# Side-chain changes in a minibinder against an oxidoreductase gamma subunit

The target is the pyruvate/ketoisovalerate oxidoreductases common subunit gamma: MYEVRFHGRGGQGAVTAATILADAAFREGKDVQAFPIFGVERRGAPVAAFMRMDTKPIDLKTQIYEPDSIVVLDPTLLDVIDVTKGLKEGGKIIINSSKKASEFKFGKAKVYTIDATKIAVKHGLGTKTNPIVNTAILGAYSKAVGNVSIEAIEEAIGEKVPRKKEENKKAAREAYEVTRGE

The starting design is a minibinder of 72 residues: MTLEEQIAVAQRMLQEAMDEKNEVQAMMETVNESSNYDRKLFNQLLDKAFQLSFTERAYDVEIRDLKEELAQ

Predicted complex (target, then binder):
Amino acid sequence: MYEVRFHGRGGQGAVTAATILADAAFREGKDVQAFPIFGVERRGAPVAAFMRMDTKPIDLKTQIYEPDSIVVLDPTLLDVIDVTKGLKEGGKIIINSSKKASEFKFGKAKVYTIDATKIAVKHGLGTKTNPIVNTAILGAYSKAVGNVSIEAIEEAIGEKVPRKKEENKKAAREAYEVTRGE
Amino acid sequence: MTLEEQIAVAQRMLQEAMDEKNEVQAMMETVNESSNYDRKLFNQLLDKAFQLSFTERAYDVEIRDLKEELAQ
Repeated sequence: MYEVRFHGRGGQGAVTAATILADAAFREGKDVQAFPIFGVERRGAPVAAFMRMDTKPIDLKTQIYEPDSIVVLDPTLLDVIDVTKGLKEGGKIIINSSKKASEFKFGKAKVYTIDATKIAVKHGLGTKTNPIVNTAILGAYSKAVGNVSIEAIEEAIGEKVPRKKEENKKAAREAYEVTRGE
Repeated sequence: MTLEEQIAVAQRMLQEAMDEKNEVQAMMETVNESSNYDRKLFNQLLDKAFQLSFTERAYDVEIRDLKEELAQ
């Protein structure tokens, strides 16, 4: 069982990122679940989404309280909520930020950063003030965690993303290539 | 239609997509809490929430573009 929690603000596509990652993992032979935090989503407010994968059938129905990794779509959340709550010891954190990973201190967690905003804007995916980062950041996830290939993520994007499929694939691939840890 | 009217329509459509997504997510919660969990239905609802998220972002982009045009 591998569990991922996504953190974003309402309207930023946390559930979309979780769903694409689940589809990619399913393409690689895993059983998967993806779901939003239950409740009313309000734009701009902190929200979460969840993804589980396993080589065995999943019959668990709970929220993810002890994730193996965390993906932060919006770095402004770091000032508002504890995104690391319940993160397993030595767990991985992937953050959309222009800052270096070394500028973040989260105990024993392994930090990876990617300026997914810059990559998204470069490929025409939103604007600097309203970036669409949910595909690019999955490339960073693939590099940092390594349990879902970038090829599977590109295939999932091609299947599920309704517009700008090639731009989204390129953004994810670029993020995969340039993501650095620690 | 004027640019202001187009913005108002797009804002209404965005709100409708948001409201529908919240309804879908409430249905997902109900299915998830059911003693006879219907995984196929849950995944259909998840796909609907996924598509609504794209609809929301499409209207976000349209509203921004219209507002930029109006400001010119």

Two binder helices, joined by a loop, cover the site. Helix 1 follows the target from Pro36 to Arg43, and the loop lies against target Lys61. Helix 2 crosses the target strand carrying Ala34 and Phe35, passes the target's helical Thr16 and Thr19, and reaches its loops at Ile132 and Pro162. Nothing here comes from measurement: all structures and outcomes are computed.

Each step compares a mutation with the reference, the best design so far.

1. Tyr37→Asp replaces a loop residue whose ring rests against target Lys61. The variant is predicted to bind far worse, so Tyr37 stays. No reliable placement emerges for it, and its contacts cannot be read. A possible charge attraction is evidently no substitute for a ring lying along the lysine's hydrocarbon chain.

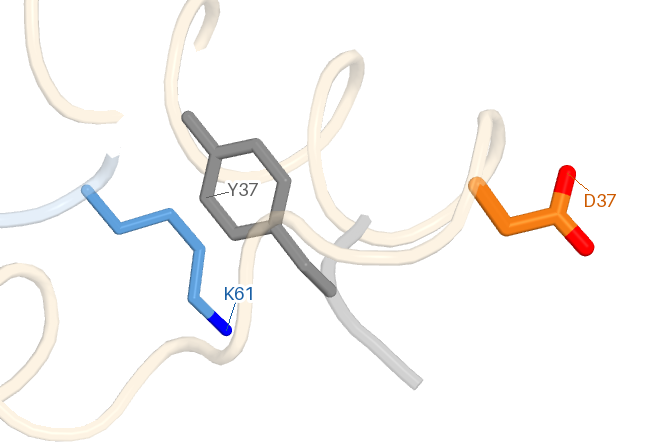
Tyr37→Asp overlaid on the reference pose beside target Lys61, with the old side chain gray, the new one orange and the target residue blue. Throughout, dashed lines are the polar contacts of just the one model drawn; a bond that most other predictions lack is treated as absent in the text.

2. Asn32→Trp alters a helix 1 residue that touches target Phe38 and hydrogen-bonds with target Lys61. Predicted affinity rises sharply, and this variant becomes the reference. Tryptophan preserves the hydrogen bonding and lies against target Gln33, Phe35, Phe38, Lys61 and Thr62. Its broad indole probably covers a partly aromatic patch that asparagine is too small to fill.

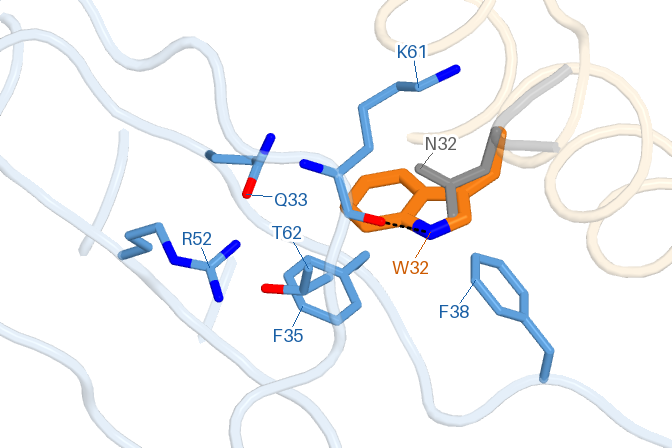
Asn32→Trp among target Gln33, Phe35, Phe38, Arg52, Lys61 and Thr62.

3. Arg57→Thr shortens a helix 2 side chain that touches target Ile132 and hydrogen-bonds to target Asn130 and the Pro131 backbone. The modelled interaction is about as strong as before, and Arg57 remains. Threonine retains only the Ile132 contact. The hydrogen bonds may bring little net benefit, since water competes for the same polar groups.

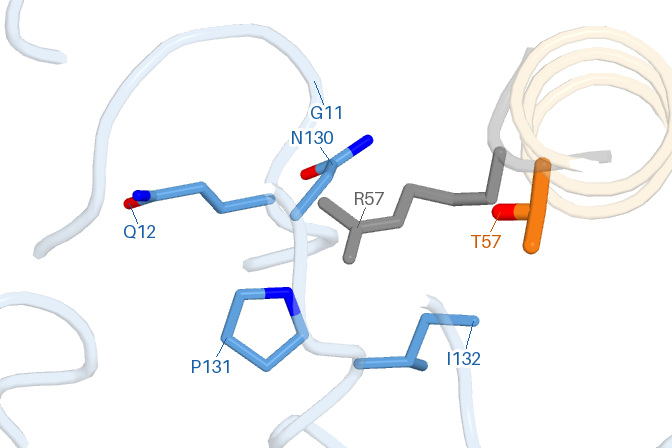
Arg57→Thr near target Asn130, Pro131 and Ile132.

4. Phe54→Arg exchanges a helix 2 ring seated against target Thr16, Val161 and Pro162. This is predicted to impair binding severely, and the reference stands. The variant has no dependable pose to inspect, but pressing a charged group onto a largely nonpolar patch is likely to be costly.

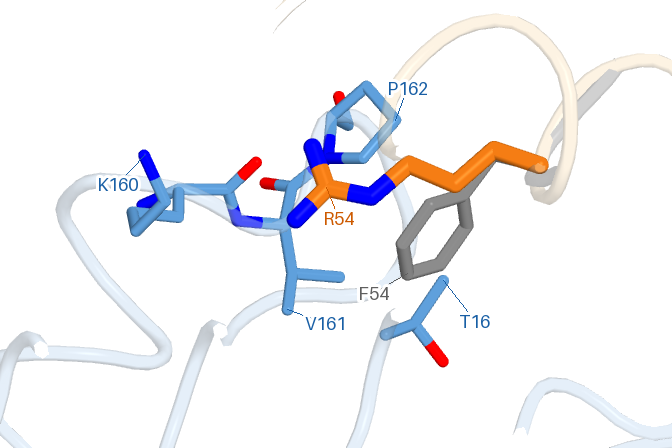
Phe54→Arg overlaid on the reference pose, with target Thr16, Lys160, Val161 and Pro162.

5. Phe50→Val acts one helical turn earlier, where the ring meets target Thr16, Thr19, Ile20 and Lys160. The design is predicted to bind more tightly, and Val50 is carried forward. Valine touches just the threonines, while binder Leu46 gains contact with target Thr19. A compact side chain may let the helix settle more comfortably, even though it reaches less of the target.

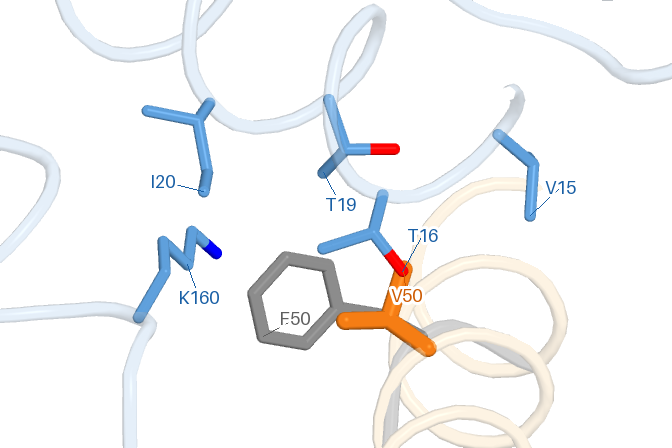
Phe50→Val with target Val15, Thr16, Thr19, Ile20 and Lys160.

6. Trp32→Val replaces the indole that spans target Gln33, Phe35, Phe38, Lys61 and Thr62. The modelled interaction gets weaker, so Trp32 is kept. Valine reaches only Phe38 and Lys61, and the hydrogen bonds to that lysine disappear. Hydrophobic character alone seems insufficient here without the breadth to bridge the patch.

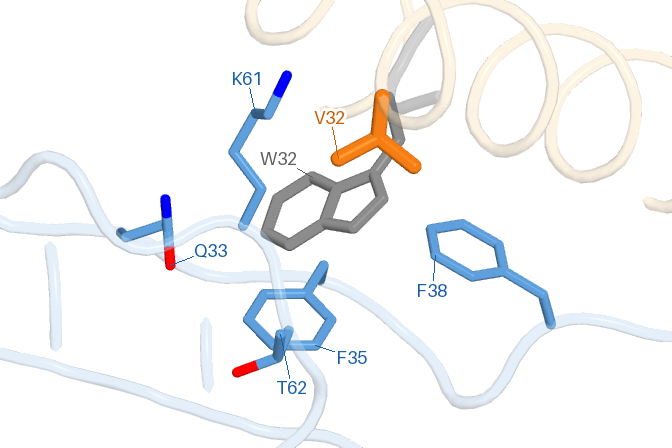
Trp32→Val facing target Gln33, Phe35, Phe38, Lys61 and Thr62.

7. Arg57→Thr returns, now alongside Val50. In this reference the arginine touches target Ile132 and hydrogen-bonds to the backbones of target Gly11 and Pro131. Predicted affinity is essentially unchanged, and the mutation is set aside. Threonine again holds Ile132, and binder Val61 picks up target Gly126 and Thr127. The arginine's polar partners vary between models, which suggests that it is no fixed anchor.

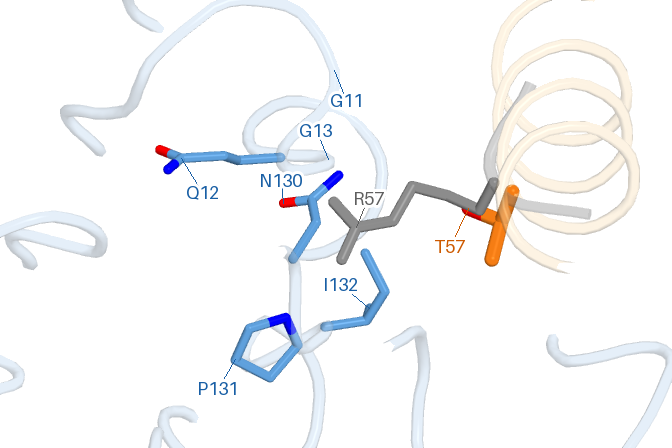
Arg57→Thr near target Gly11, Pro131 and Ile132.

8. Tyr37→Glu puts a longer acid than aspartate in place of the loop ring on target Lys61. Predicted affinity falls, and tyrosine stays. Glutamate finds no lasting contact with the target. Both acids thus point to the same inference: this lysine serves better as a packing surface than as a charge partner for position 37.

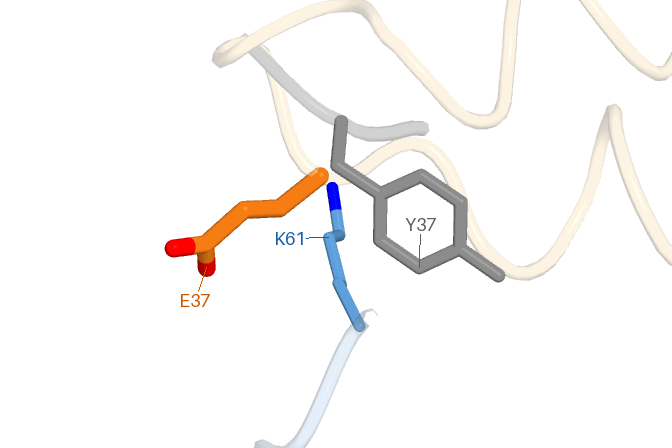
Tyr37→Glu beside target Lys61.

9. Lys21→Arg changes the helix 1 residue that forms a salt bridge with target Glu41. The variant is predicted to bind about equally well and is not adopted. Arginine maintains the bridge, so either cation appears to serve. Elsewhere, binder Ser53 gains a hydrogen bond to target Thr16, while binder Glu56 loses both its bridge to target Arg43 and its proximity to the like-charged Glu41.

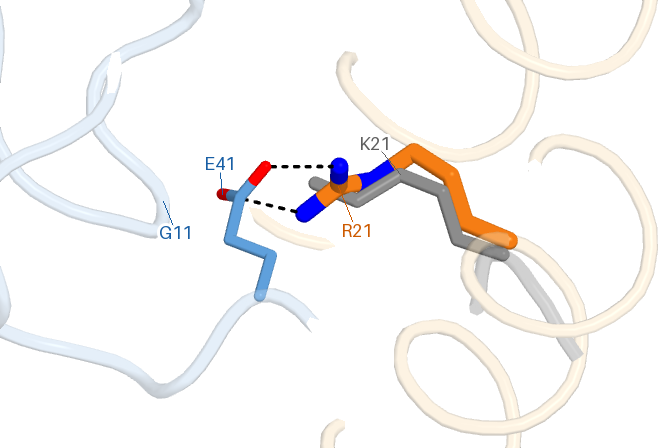
Lys21→Arg with target Gly11 and Glu41.

10. Glu20→Gln neutralizes a helix 1 residue with no persistent target contact. Predicted affinity holds level, leaving the reference as it is. Glutamine likewise stays clear of the target, which probably explains the tolerance. The bridge from binder Glu56 to target Arg43 again vanishes without evident cost.

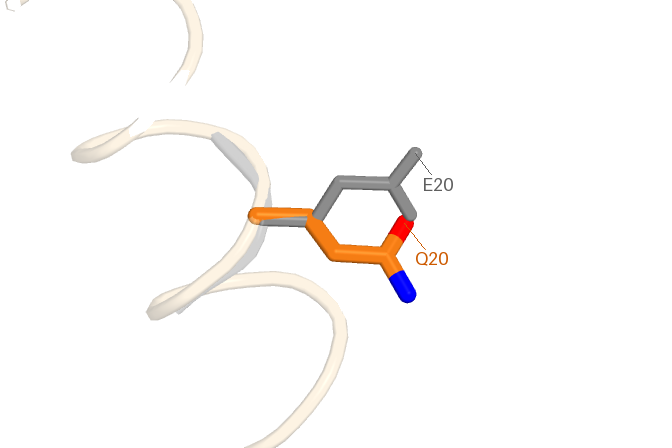
Glu20→Gln, with no target residue near enough to draw.

11. Asp60→Gln removes a helix 2 charge that pairs with target Arg43 and accepts a hydrogen bond from target Asn130. The design is predicted to bind more weakly, so Asp60 is retained. Glutamine gives up both interactions and touches target Gly11 instead. Binder Glu56 also loses Arg43, and binder Arg64 loses its packing against target Thr127. Leaving Arg43 without either acidic partner is the likely cost.

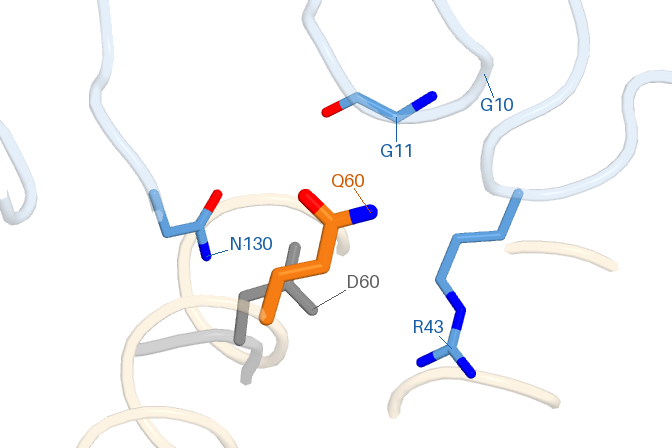
Asp60→Gln among target Gly10, Gly11, Arg43 and Asn130.

12. Arg64→Tyr lies late in helix 2, where arginine both touches and hydrogen-bonds to target Thr127. The modelled interaction gets stronger, and Tyr64 joins the reference. The ring rests on target Thr127 and Thr129, and binder Val61 meets target Gly126. Broader packing on this loop may outweigh the lost hydrogen bond, as well as binder Leu46 leaving target Thr19 and binder Arg57 releasing the target's Pro131 backbone.

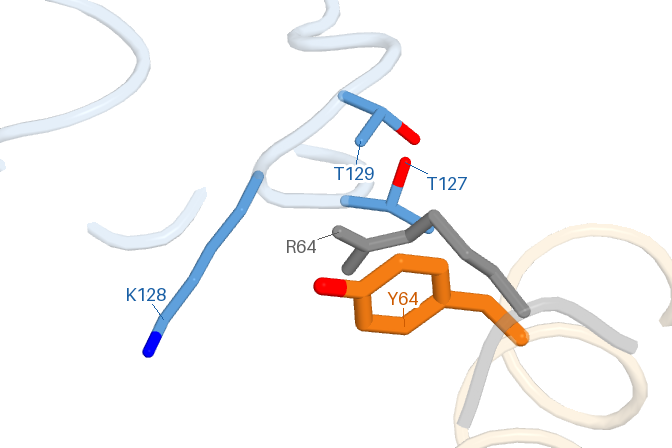
Arg64→Tyr beside target Thr127, Lys128 and Thr129.

13. Ala58→Asp adds a charge at a helix 2 position that makes no regular contact with the target. There is no appreciable shift in predicted affinity, and Ala58 stays. Aspartate does lie against target Arg163 and form a salt bridge with it. The attraction may only repay the cost of shedding water and restraining a flexible arginine.

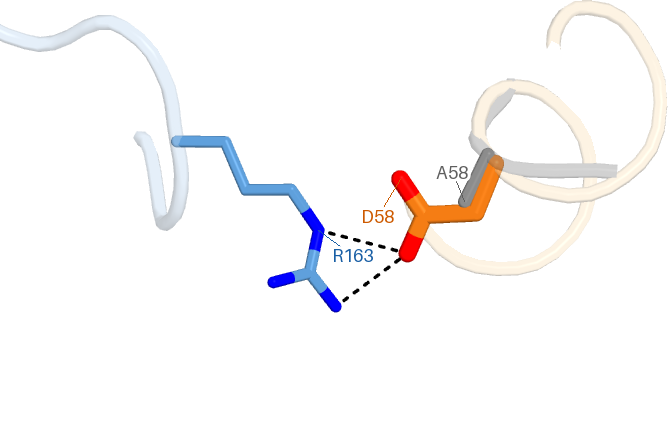
Ala58→Asp next to target Arg163.

14. Phe54→Val shrinks the side chain that now contacts target Thr16, Lys160, Val161 and Pro162. The mutation is predicted to impair binding and is dropped. Valine reaches only Pro162, and binder Glu56 comes near the like charge of target Glu41, though binder Asn22 and Val61 gain some packing. Together with step 4, this suggests that position 54 needs both bulk and nonpolar character.

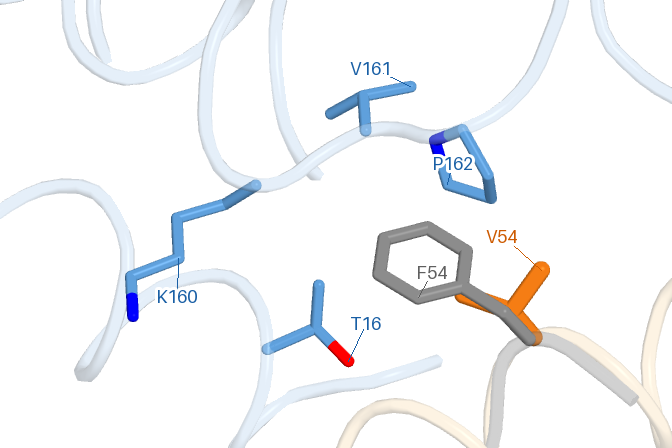
Phe54→Val with target Thr16, Lys160, Val161 and Pro162.

15. Leu46→Pro changes a helix 2 residue resting on target Ala34. Predicted affinity falls steeply, and Leu46 is kept. Proline touches target Thr19 instead. Although binder Met28 gains target Phe35, binder Trp32 and Arg39 lose hydrogen bonds to the target backbone, and binder Phe54 loses target Lys160. Proline lacks the amide hydrogen a helix needs, so a distortion probably spreads along the interface.

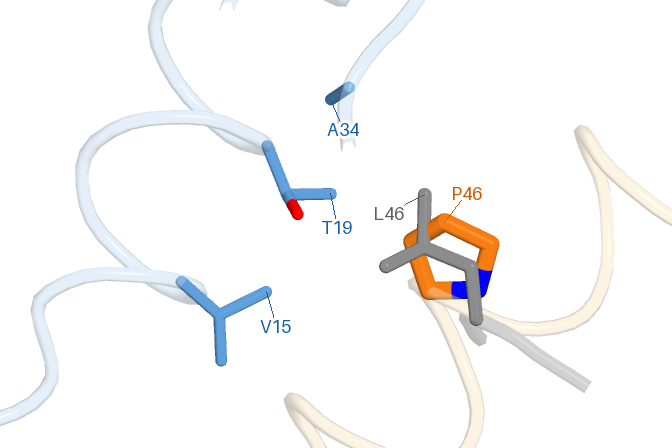
Leu46→Pro near target Val15, Thr19 and Ala34.

16. Glu62→Leu makes a helix 2 position hydrophobic where glutamate has no stable target partner. The variant is predicted to bind much as before, and the reference is unchanged. Binder Val61 gains target Thr127, but leucine itself finds no steady partner, so it presumably buries little at the interface.

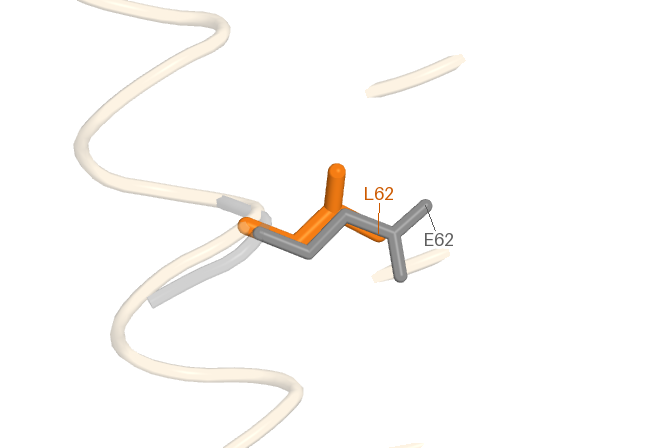
Glu62→Leu, with no target residue within drawing range.

The best design overall carries Asn32→Trp/Phe50→Val/Arg64→Tyr. It is predicted to bind far better than the start, and its interface is modelled with confidence.

Its sequence is: MTLEEQIAVAQRMLQEAMDEKNEVQAMMETVWESSNYDRKLFNQLLDKAVQLSFTERAYDVEIYDLKEELAQ

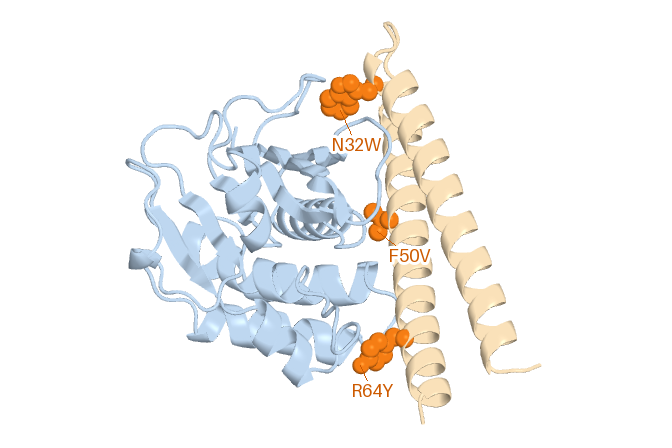
The final complex, with the target pale blue, the binder pale orange and the side chains of Trp32, Val50 and Tyr64 as orange spheres.

Against this target, the predictions favor aromatic side chains at four binder positions: Trp32 across target Phe35, Phe38 and Lys61; Tyr37 along that same lysine; Phe54 on target Val161 and Pro162; and Tyr64 on target Thr127 and Thr129. At binder position 50, facing target Thr16 and Thr19, they prefer compact valine to a ring. They also favor an acid at 60 to meet target Arg43, and a helix-compatible residue such as leucine at 46.

Binder positions 20, 21, 57, 58 and 62 tolerate the mutations tried, with no predicted gain even from an added salt bridge. The changes the models disfavor are acids at 37, valine at 32 or 54, arginine at 54, neutral glutamine at 60 and proline at 46 within helix 2.